Biochemist: What is the target?

Structural biologist: A response regulator receiver protein from Bacteroidota, possibly just one domain of it. The site is a helical face and neighbouring loops, mixing hydrophobic and acidic side chains.

Biochemist: The target sequence is: MKILLVEDNEIDVVLTKSYLDDVYADLQLDVVNNGADAIDFLLQQQEFSHCEEPDIVLLDLNLPKIDGLEVLQVVKNTQGKKHIPIIILTTSVLTADKNFALQNGALAYWEKPLDIALLKNILYNNSILIED

Our starting design, a 74-residue minibinder, is: GRGELEAAIRRIREIAFRLLPREDARQVFHFFRVRLEWAYERGQFARLADREFRRFLRVVRRVQELRAAQARAQ

The two are predicted to dock like this:
């Protein structure tokens, strides 16, 4: 299974990876630290043209350069990329951010910290390949 | 019980603030405090506490390595 984590906080990357590694032994985790790299990764552009599409994206909203809501919009409005499941994982408690993300095709909106049980349930319920 | 939860929380706080820079320690401690409280509220503390503590120790070591590598890079 391939996950893209979009996160600029180094400690949050370590924390999230610690949960993912313990549960998914064959996980390929890619990490980008800003919204511009997230867009290039997901659209397979620039230095990321060789990267395979992730099975799911964990996307923080508070990112340098291009914020996470803009990343979501760009990907969900790009032909051939709208299907990519994107989960927002963030500290933002703003109702407007949650509403905007869900209206623009985010699969879920979760507050940090990552709840691995929620992740397992949403992947199972959406037939994303983690236990086949 | 609740006493075991509070003892576990004190233990991770002491370790984090002894071994990590203050801001890293605060972030790591808060994360694992929330995890332990969440497990307790769901009746799962006895089952999950040891696993979360072992993860906490691995995270502390990984953060130490990250900060040491950054210090050497300058």
């Amino acid at each position: 299974m391939k996950i893209l984590l979009v996160e600029d906080n180094e400690i949050d990357v370590v924390l999230t990876k610690s949960y993912l590694d313990d549960v998914y032994a064959d996980l390929q985790l890619d990490v980008v630290n800003n919204g511009a790299d997230a867009i290039d990764f997901l659209l397979q552009q620039q230095e990321f043209s060789h990267c395979e599409e992730p099975d799911i994206v964990l996307l923080d909203l508070n990112l340098p350069k291009i914020d996470g809501l803009e990343v979501l919009q760009v990907v969900k409005n790009t032909q051939g990329k709208k299907h990519i499941p994107i989960i927002i994982l963030t500290t933002s408690v703003l109702t407007a951010d949650k509403n905007f993300a869900l209206q623009n095709g985010a699969l879920a909106y979760w507050e940090k910290p990552l709840d691995i049980a929620l992740l397992k349930n949403i992947l199972y319920n959406n037939s994303i390949l983690i236990e086949d | 019980g609740r006493g075991e939860l509070e003892a576990a929380i004190r233990r991770i706080r002491e370790i984090a603030f002894r071994l990590l820079p203050r801001e890293d320690a605060r972030q790591v401690f808060h994360f694992f405090r929330v995890r332990l409280e969440w497990a307790y509220e769901r009746g799962q503390f006895a089952r999950l506490a040891d696993r979360e503590f072992r993860r906490f120790l691995r995270v502390v070591r990984r953060v130490q390595e990250l900060r040491a590598a950054q210090a050497r890079a300058q």

How do they meet?

Structural biologist: The binder's second and third helices lie against the target's Ile11, Val14, Leu15 and Tyr19, with acids around the edges. Every structure here is a computed model, and every binding outcome a prediction rather than a measurement.

Biochemist: The first trial is F31H. The binder's Phe31, in helix 2, packs against the target's Leu15, Tyr19 and Pro113. Would switching improve our hit?

Structural biologist: Yes, it is a predicted improvement, and becomes the baseline. His31 keeps that packing and adds a hydrogen bond to Tyr19. A ring with polar nitrogens probably suits a spot beside a tyrosine hydroxyl.

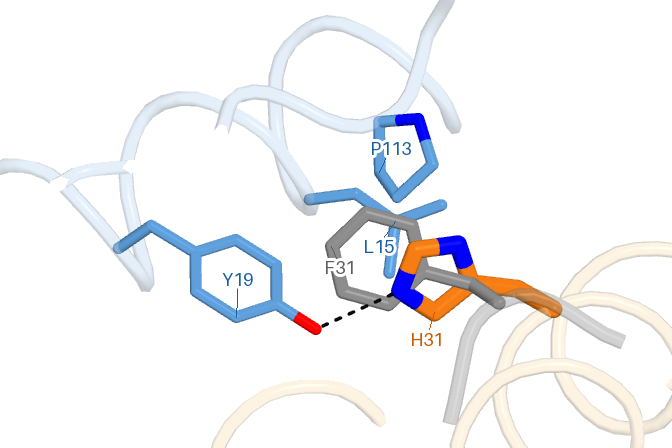
F31H beside the target's Leu15, Tyr19 and Pro113, with the old side chain gray, the new one orange and target residues blue. Throughout, dashed lines are the polar contacts of just the one model drawn; the text follows the consensus of the predictions, so the two can differ.

Biochemist: In helix 3, Leu66 rests against the target's Glu10. Is the L66F variant a stronger binder?

Structural biologist: No, it is predicted to be far weaker. Phe66 still touches Glu10, but the binder loses the hydrogen bonds from Gln70 to Glu10 and Arg35 to Tyr19. The ring may shift how this version of the binder sits.

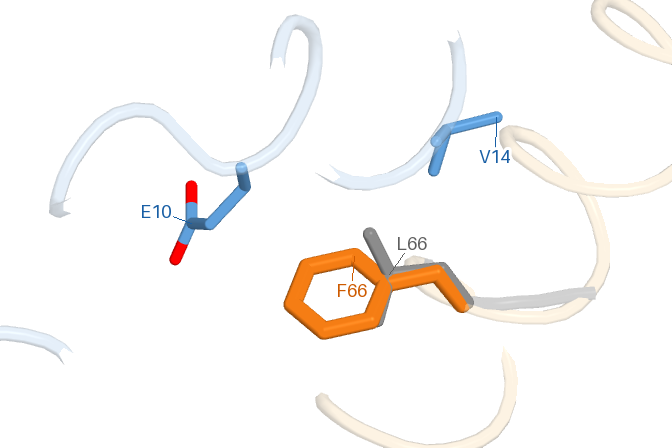
L66F with the target's Glu10 and Val14.

Biochemist: Now F32G/R55E/R62L. Phe32 packs on the target's Leu15. Arg55 lies against its Ser18 and Tyr19 and pairs with Asp22, while Arg62 touches Val14 and pairs with Asp21. Is binding more or less avid?

Structural biologist: Much less avid, in the prediction. Gly32 gives up Leu15, and Leu62 keeps Val14 but cannot form a salt bridge. Glu55 hydrogen-bonds to Ser18, yet puts negative charge beside Asp22. Lost packing and repulsion could both contribute.

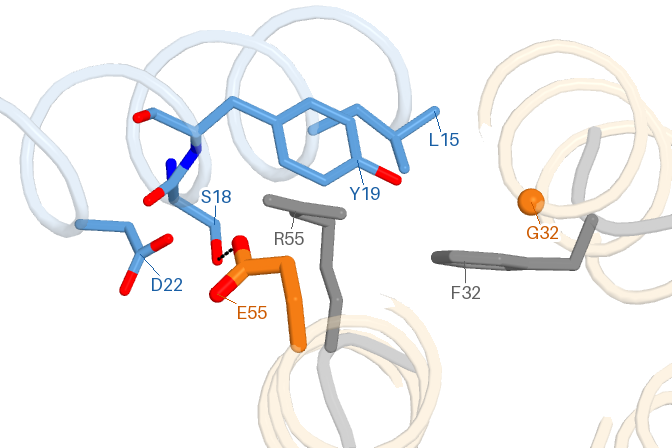
R55E and F32G with the target's Leu15, Ser18, Tyr19 and Asp22.

Biochemist: Take D24Y/Q27V/F32W, all in helix 2. Asp24 and Gln27 touch the target's Ile11, Gln27 hydrogen-bonds to its Asn9 and Asp12, and Phe32 meets Leu15. Does this favour binding?

Structural biologist: It strongly disfavours predicted binding, and the variant cannot be placed reliably. Valine cannot make glutamine's side-chain hydrogen bonds, and the larger rings may not fit, but that is conjecture.

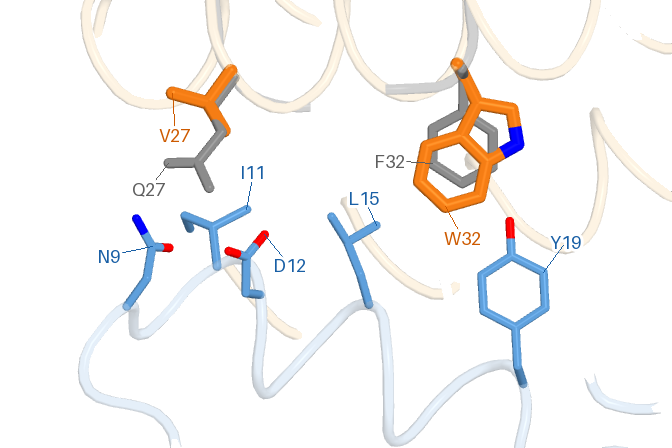
Q27V and F32W, laid onto the earlier design's pose, with the target's Asn9, Ile11, Asp12, Leu15 and Tyr19.

Biochemist: What about I12Y/E52I/L66E? The binder's Ile12, in helix 1, has no stable target contact. Its Glu52 hydrogen-bonds to Tyr19, and Leu66 touches Glu10. Gain, loss or neutral?

Structural biologist: A large predicted loss, again without a trustworthy pose. Glu66 might repel the target's Glu10, or Tyr12 might disturb the binder's fold. The trial doesn't separate them.

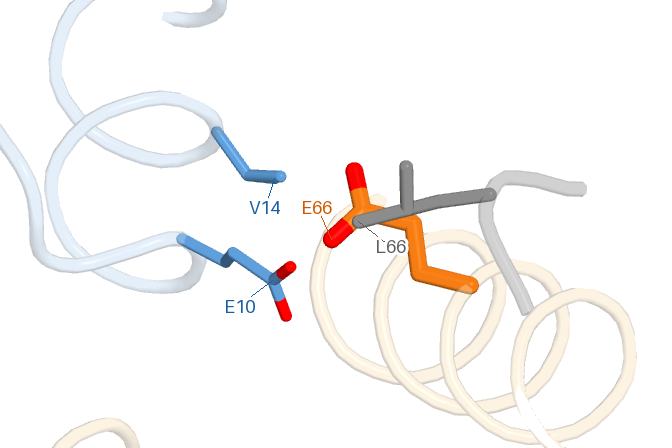
L66E with the target's Glu10 and Val14.

Biochemist: In D24N/F32L/R58D, the old residues contact the target's Ile11, Leu15 and Asp22 respectively, the last through a salt bridge. Would this improve on the baseline?

Structural biologist: No, the models show a major setback. Asn24 and Leu32 only graze the target, and Asp58 has no lasting contact. Shrinking the hydrophobic side chain and reversing a charge near Asp22 are both plausible causes.

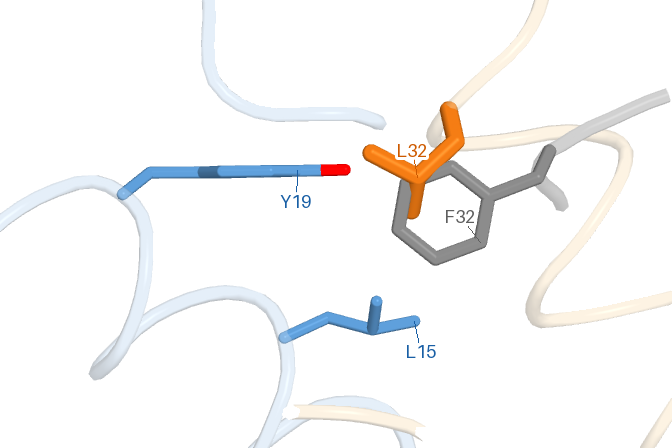
F32L with the target's Leu15 and Tyr19.

Biochemist: Glu23, in the binder's helix 2, makes no consistent target contact. Is E23D stronger?

Structural biologist: No, it is expected to bind about as well, so the baseline stays. Asp23 keeps the charge and also stays clear of the target, which presumably explains the indifference.

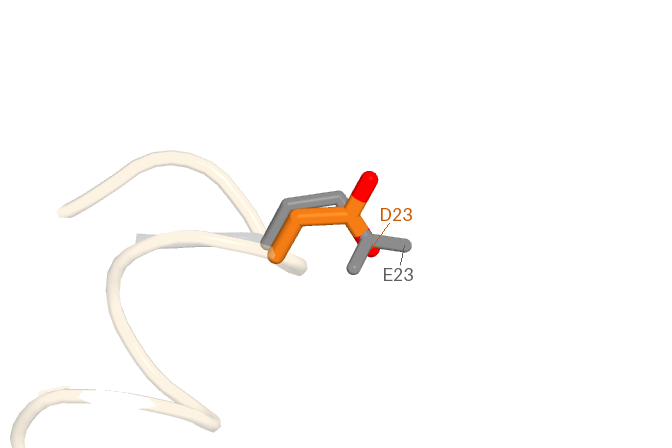
E23D, with no target residue close enough to be drawn.

Biochemist: His31 packs on the target's Leu15, Tyr19 and Pro113, and hydrogen-bonds to Tyr19. Does H31R bind more or less avidly?

Structural biologist: Less avidly, by prediction. Arg31 keeps Leu15 and forms a salt bridge with Asp12, but leaves Tyr19 and Pro113. The binder's Gln27 loses its bond to Asp12, and Arg35 its bond to Tyr19. The new charge pair apparently fails to repay those losses.

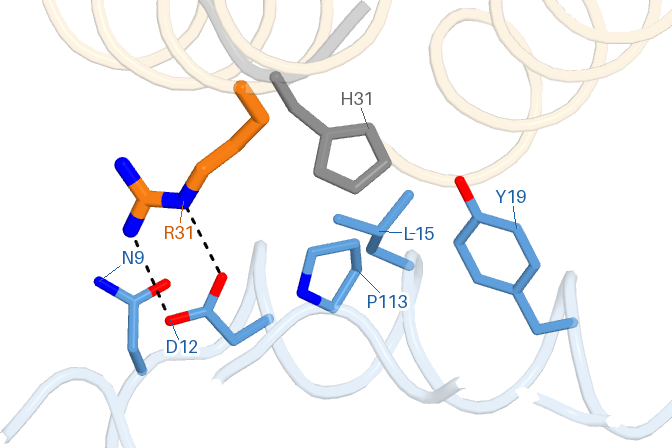
H31R with the target's Asn9, Asp12, Leu15, Tyr19 and Pro113.

Biochemist: E52D/R55L/R58I changes helix 3, where Glu52 bonds to the target's Tyr19 and both arginines pair with its Asp22. Is that favourable?

Structural biologist: It disfavours binding in the models. The shorter Asp52 loses Tyr19, Leu55 packs against Tyr19 and Asp22, and Ile58 just brushes Ser18. Neither hydrophobic replacement can balance Asp22's charge, which may be the cost.

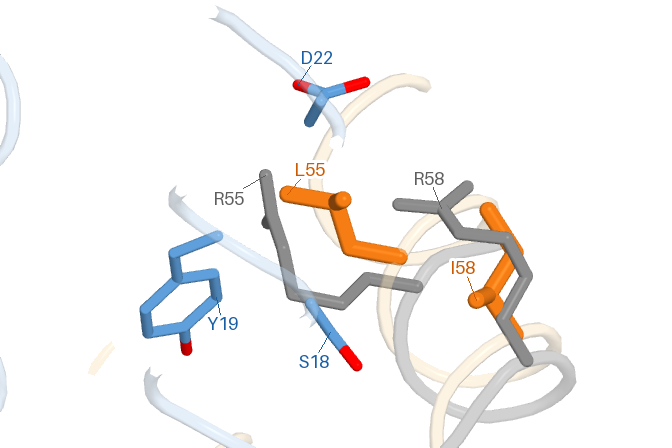
R55L and R58I with the target's Ser18, Tyr19 and Asp22.

Biochemist: Consider R35Q/W38R/R51P. Arg35 hydrogen-bonds to the target's Tyr19, while Trp38 and Arg51 have no regular target contact. How would you label it?

Structural biologist: A large predicted gain, and the new baseline. Gln35 packs on Tyr19 and bonds to the target's Leu114 backbone. Arg38 bonds to the backbone of Pro113 and Leu114, packs against Pro113 and Asp115, and forms a salt bridge with Asp115. The binder's Val34 now meets Pro113 and its Arg42 pairs with Asp115, though His31 loses its hydrogen bond to Tyr19. Pro51 stays off the target. Gripping this loop with hydrogen-bond donors and positive charge probably explains the gain, but no single edit can be credited.

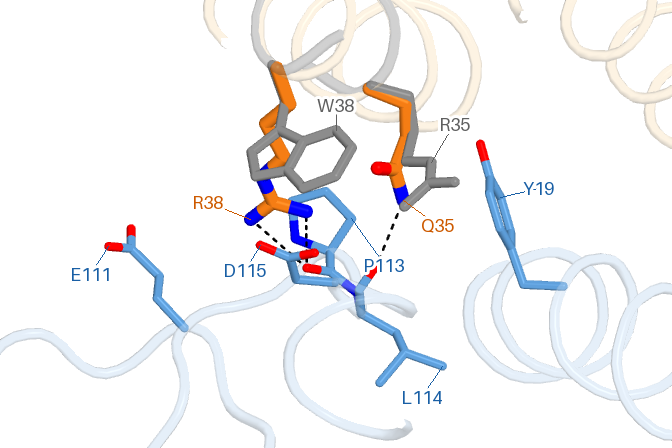
W38R and R35Q, with the old binder laid onto the new pose, beside the target's Tyr19, Glu111, Pro113, Leu114 and Asp115.

Biochemist: Val59, in helix 3, packs against the target's Val14 and Leu15. Would V59L be an improvement?

Structural biologist: No, a predicted setback. Leu59 touches the same residues, and the binder's Arg55 even gains a hydrogen bond to Ser18. The contacts don't explain it, though the space may suit a smaller side chain.

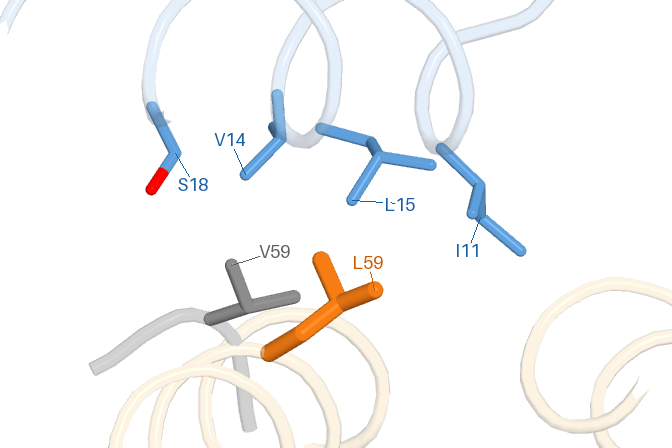
V59L with the target's Ile11, Val14, Leu15 and Ser18.

Biochemist: Glu52 now both packs on and hydrogen-bonds to the target's Tyr19. Is E52I alone stronger?

Structural biologist: No, predicted binding is about the same, and we keep Glu52. Ile52 loses Tyr19, and the binder's Gln35 and Arg55 lose their bonds to the target backbone. Glu52's contact seems dispensable in this baseline.

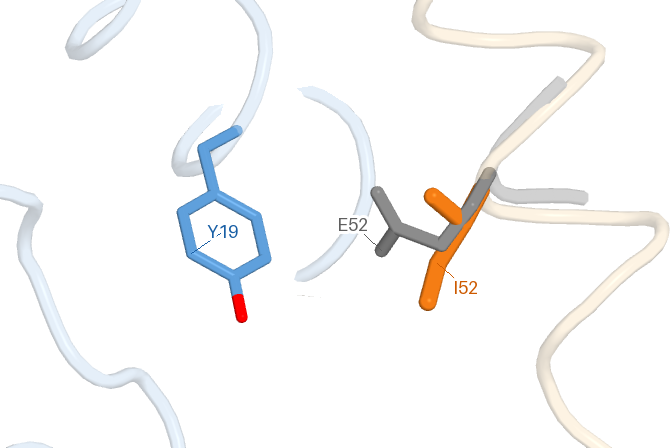
E52I with the target's Tyr19.

Biochemist: L66F comes up again on this baseline, where Leu66 still touches the target's Glu10. More or less avid?

Structural biologist: About equally avid, the models suggest, so Leu66 stays. Phe66 packs on Glu10, while the binder's Arg67 and Gln70 lose their polar links to it. This edit was very costly before. Perhaps the added grip on the loop makes the binder more tolerant.

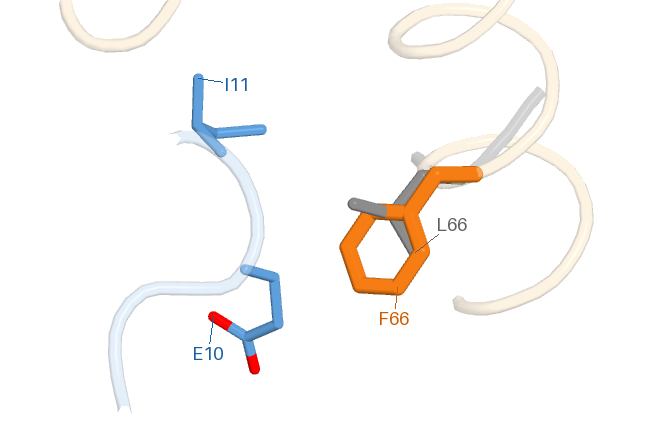
L66F with the target's Glu10 and Ile11.

Biochemist: Next door, Arg67 forms a salt bridge with the target's Glu10. Does R67M favour or disfavour binding?

Structural biologist: It is predicted to disfavour it. Met67 has no persistent target contact. The previous trial lost that bridge without a clear penalty, so positive charge near Glu10 may matter more than the exact pairing.

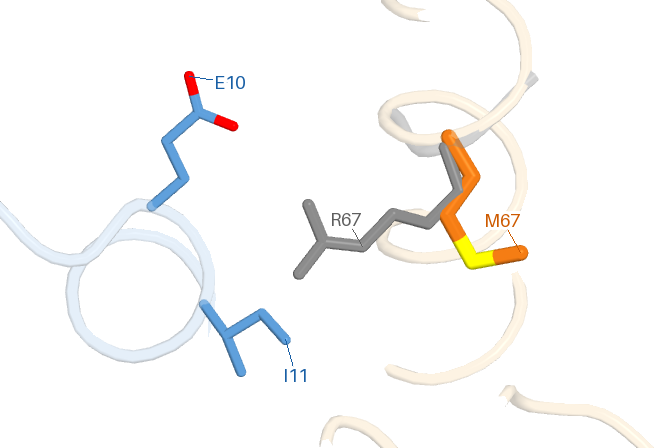
R67M with the target's Glu10 and Ile11.

Biochemist: Then V34F/R38K/E52G. Val34 touches the target's Pro113, Arg38 holds its loop backbone and Asp115, and Glu52 meets Tyr19. Gain, loss or neutral?

Structural biologist: A computed loss. Phe34 packs on Pro113 and Asp115, but Lys38 scarcely reaches Asp115 and Gly52 leaves the target. I suspect the missing arginine bonds, although the ring or a helix-weakening glycine could contribute.

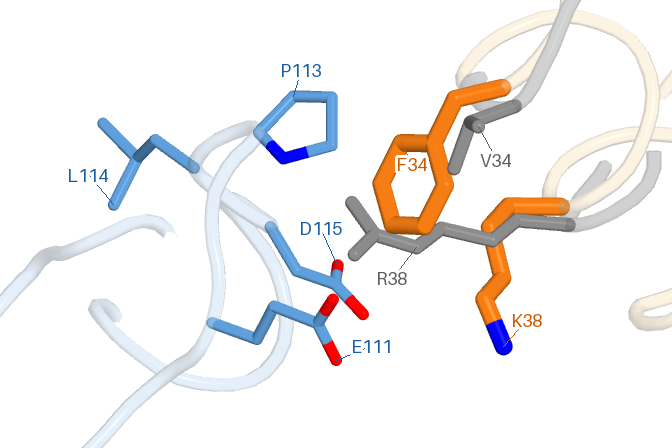
R38K and V34F with the target's Glu111, Pro113, Leu114 and Asp115.

Biochemist: His31 now packs on the target's Leu15, Tyr19 and Pro113 without the hydrogen bond. Would H31R improve this baseline?

Structural biologist: No, it is a lateral change in the predictions, and His31 stays. Arg31 pairs with Asp12 and packs on Leu15, Lys112 and Pro113, though Lys112 shares its charge. Unlike before, it retains Pro113 and has no histidine hydrogen bond to forfeit, which may explain the tolerance.

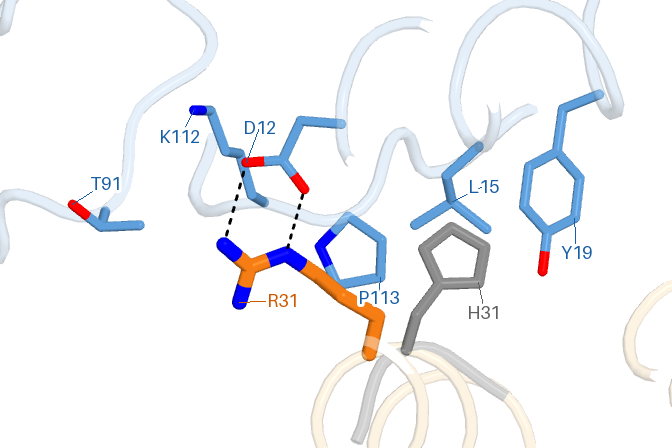
H31R with the target's Asp12, Leu15, Tyr19, Thr91, Lys112 and Pro113.

Biochemist: How about D24F/Q27E/R58N? Asp24 and Gln27 touch the target's Ile11, Gln27 bonds to its Asn9 and Asp12, and Arg58 pairs with Asp22. Is it stronger?

Structural biologist: No, it is modelled as weaker. Phe24 and Glu27 keep Ile11, and Glu27 keeps Asn9, but its negative charge now sits near Asp12. Asn58 loses Asp22, and the binder's Arg67 loses Glu10. A poorer charge match to this acidic surface is a likely reason.

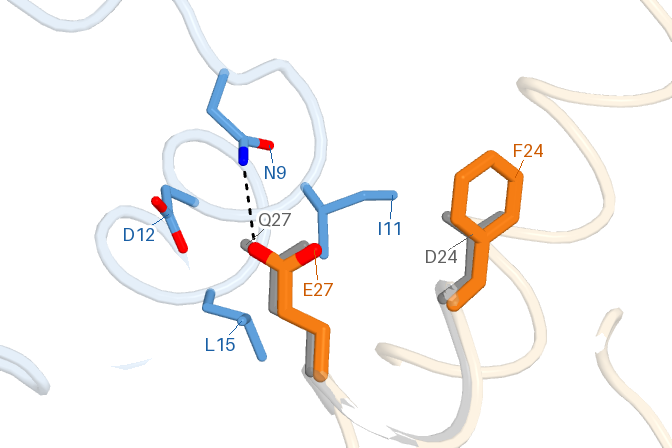
Q27E and D24F with the target's Asn9, Ile11, Asp12 and Leu15.

Biochemist: In R38K/E52Y/L66Y, Arg38 grips the target's loop from Pro113 to Asp115, Glu52 meets Tyr19, and Leu66 meets Glu10. More or less avid?

Structural biologist: Less avid, as predicted by the models. Lys38 keeps the Asp115 salt bridge but not the backbone bonds, and the binder's Gln35 loses its bond to Leu114. Tyr52 only skims Tyr19, and Tyr66 packs on Glu10. Charge alone may not replace arginine's broad hydrogen-bonding group, though R38K never appears by itself.

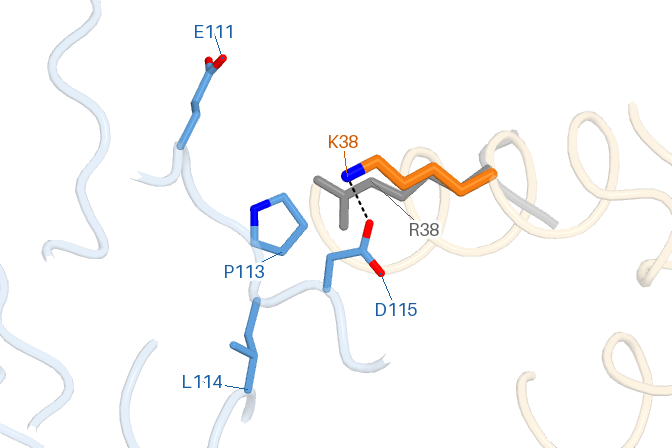
R38K with the target's Glu111, Pro113, Leu114 and Asp115.

Biochemist: Which design comes out best overall?

Structural biologist: The one carrying F31H/R35Q/W38R/R51P. It is predicted to bind far better than the start, with a confidently modelled interface. Its sequence is: GRGELEAAIRRIREIAFRLLPREDARQVFHHFRVQLERAYERGQFARLADPEFRRFLRVVRRVQELRAAQARAQ

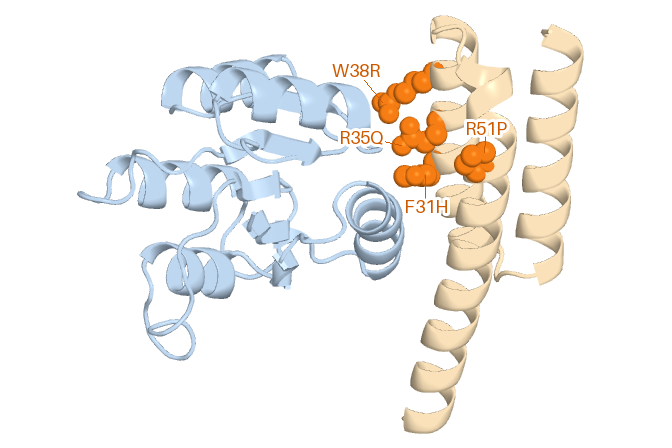
The final complex, with the target pale blue, the binder pale orange and side chains that differ from the start as orange spheres.

Biochemist: So what does this target want from a binder?

Structural biologist: The predictions favour a snug centre over the target's Ile11, Val14, Leu15 and Tyr19, supplied by the binder's His31, Phe32, Val59 and Val63. Histidine beats phenylalanine at 31, and valine beats leucine at 59. Every variant replacing Phe32 fares much worse, though always alongside other edits.

Around that centre, they favour positive charges facing the target's acids: Arg67 at Glu10, Arg55 and Arg58 at Asp22, and Arg38 and Arg42 at Asp115. They also favour hydrogen-bond donors, with Gln27 at the target's Asn9 and Asp12, and Gln35 and Arg38 at its loop backbone.

Binder positions 23 and 52 tolerate some change, while Arg31 and Phe66 are at best neutral. The models argue against extra bulk at 59 and removing the charge at 67. Less directly, they warn against lysine at 38 and against placing acids opposite the target's own.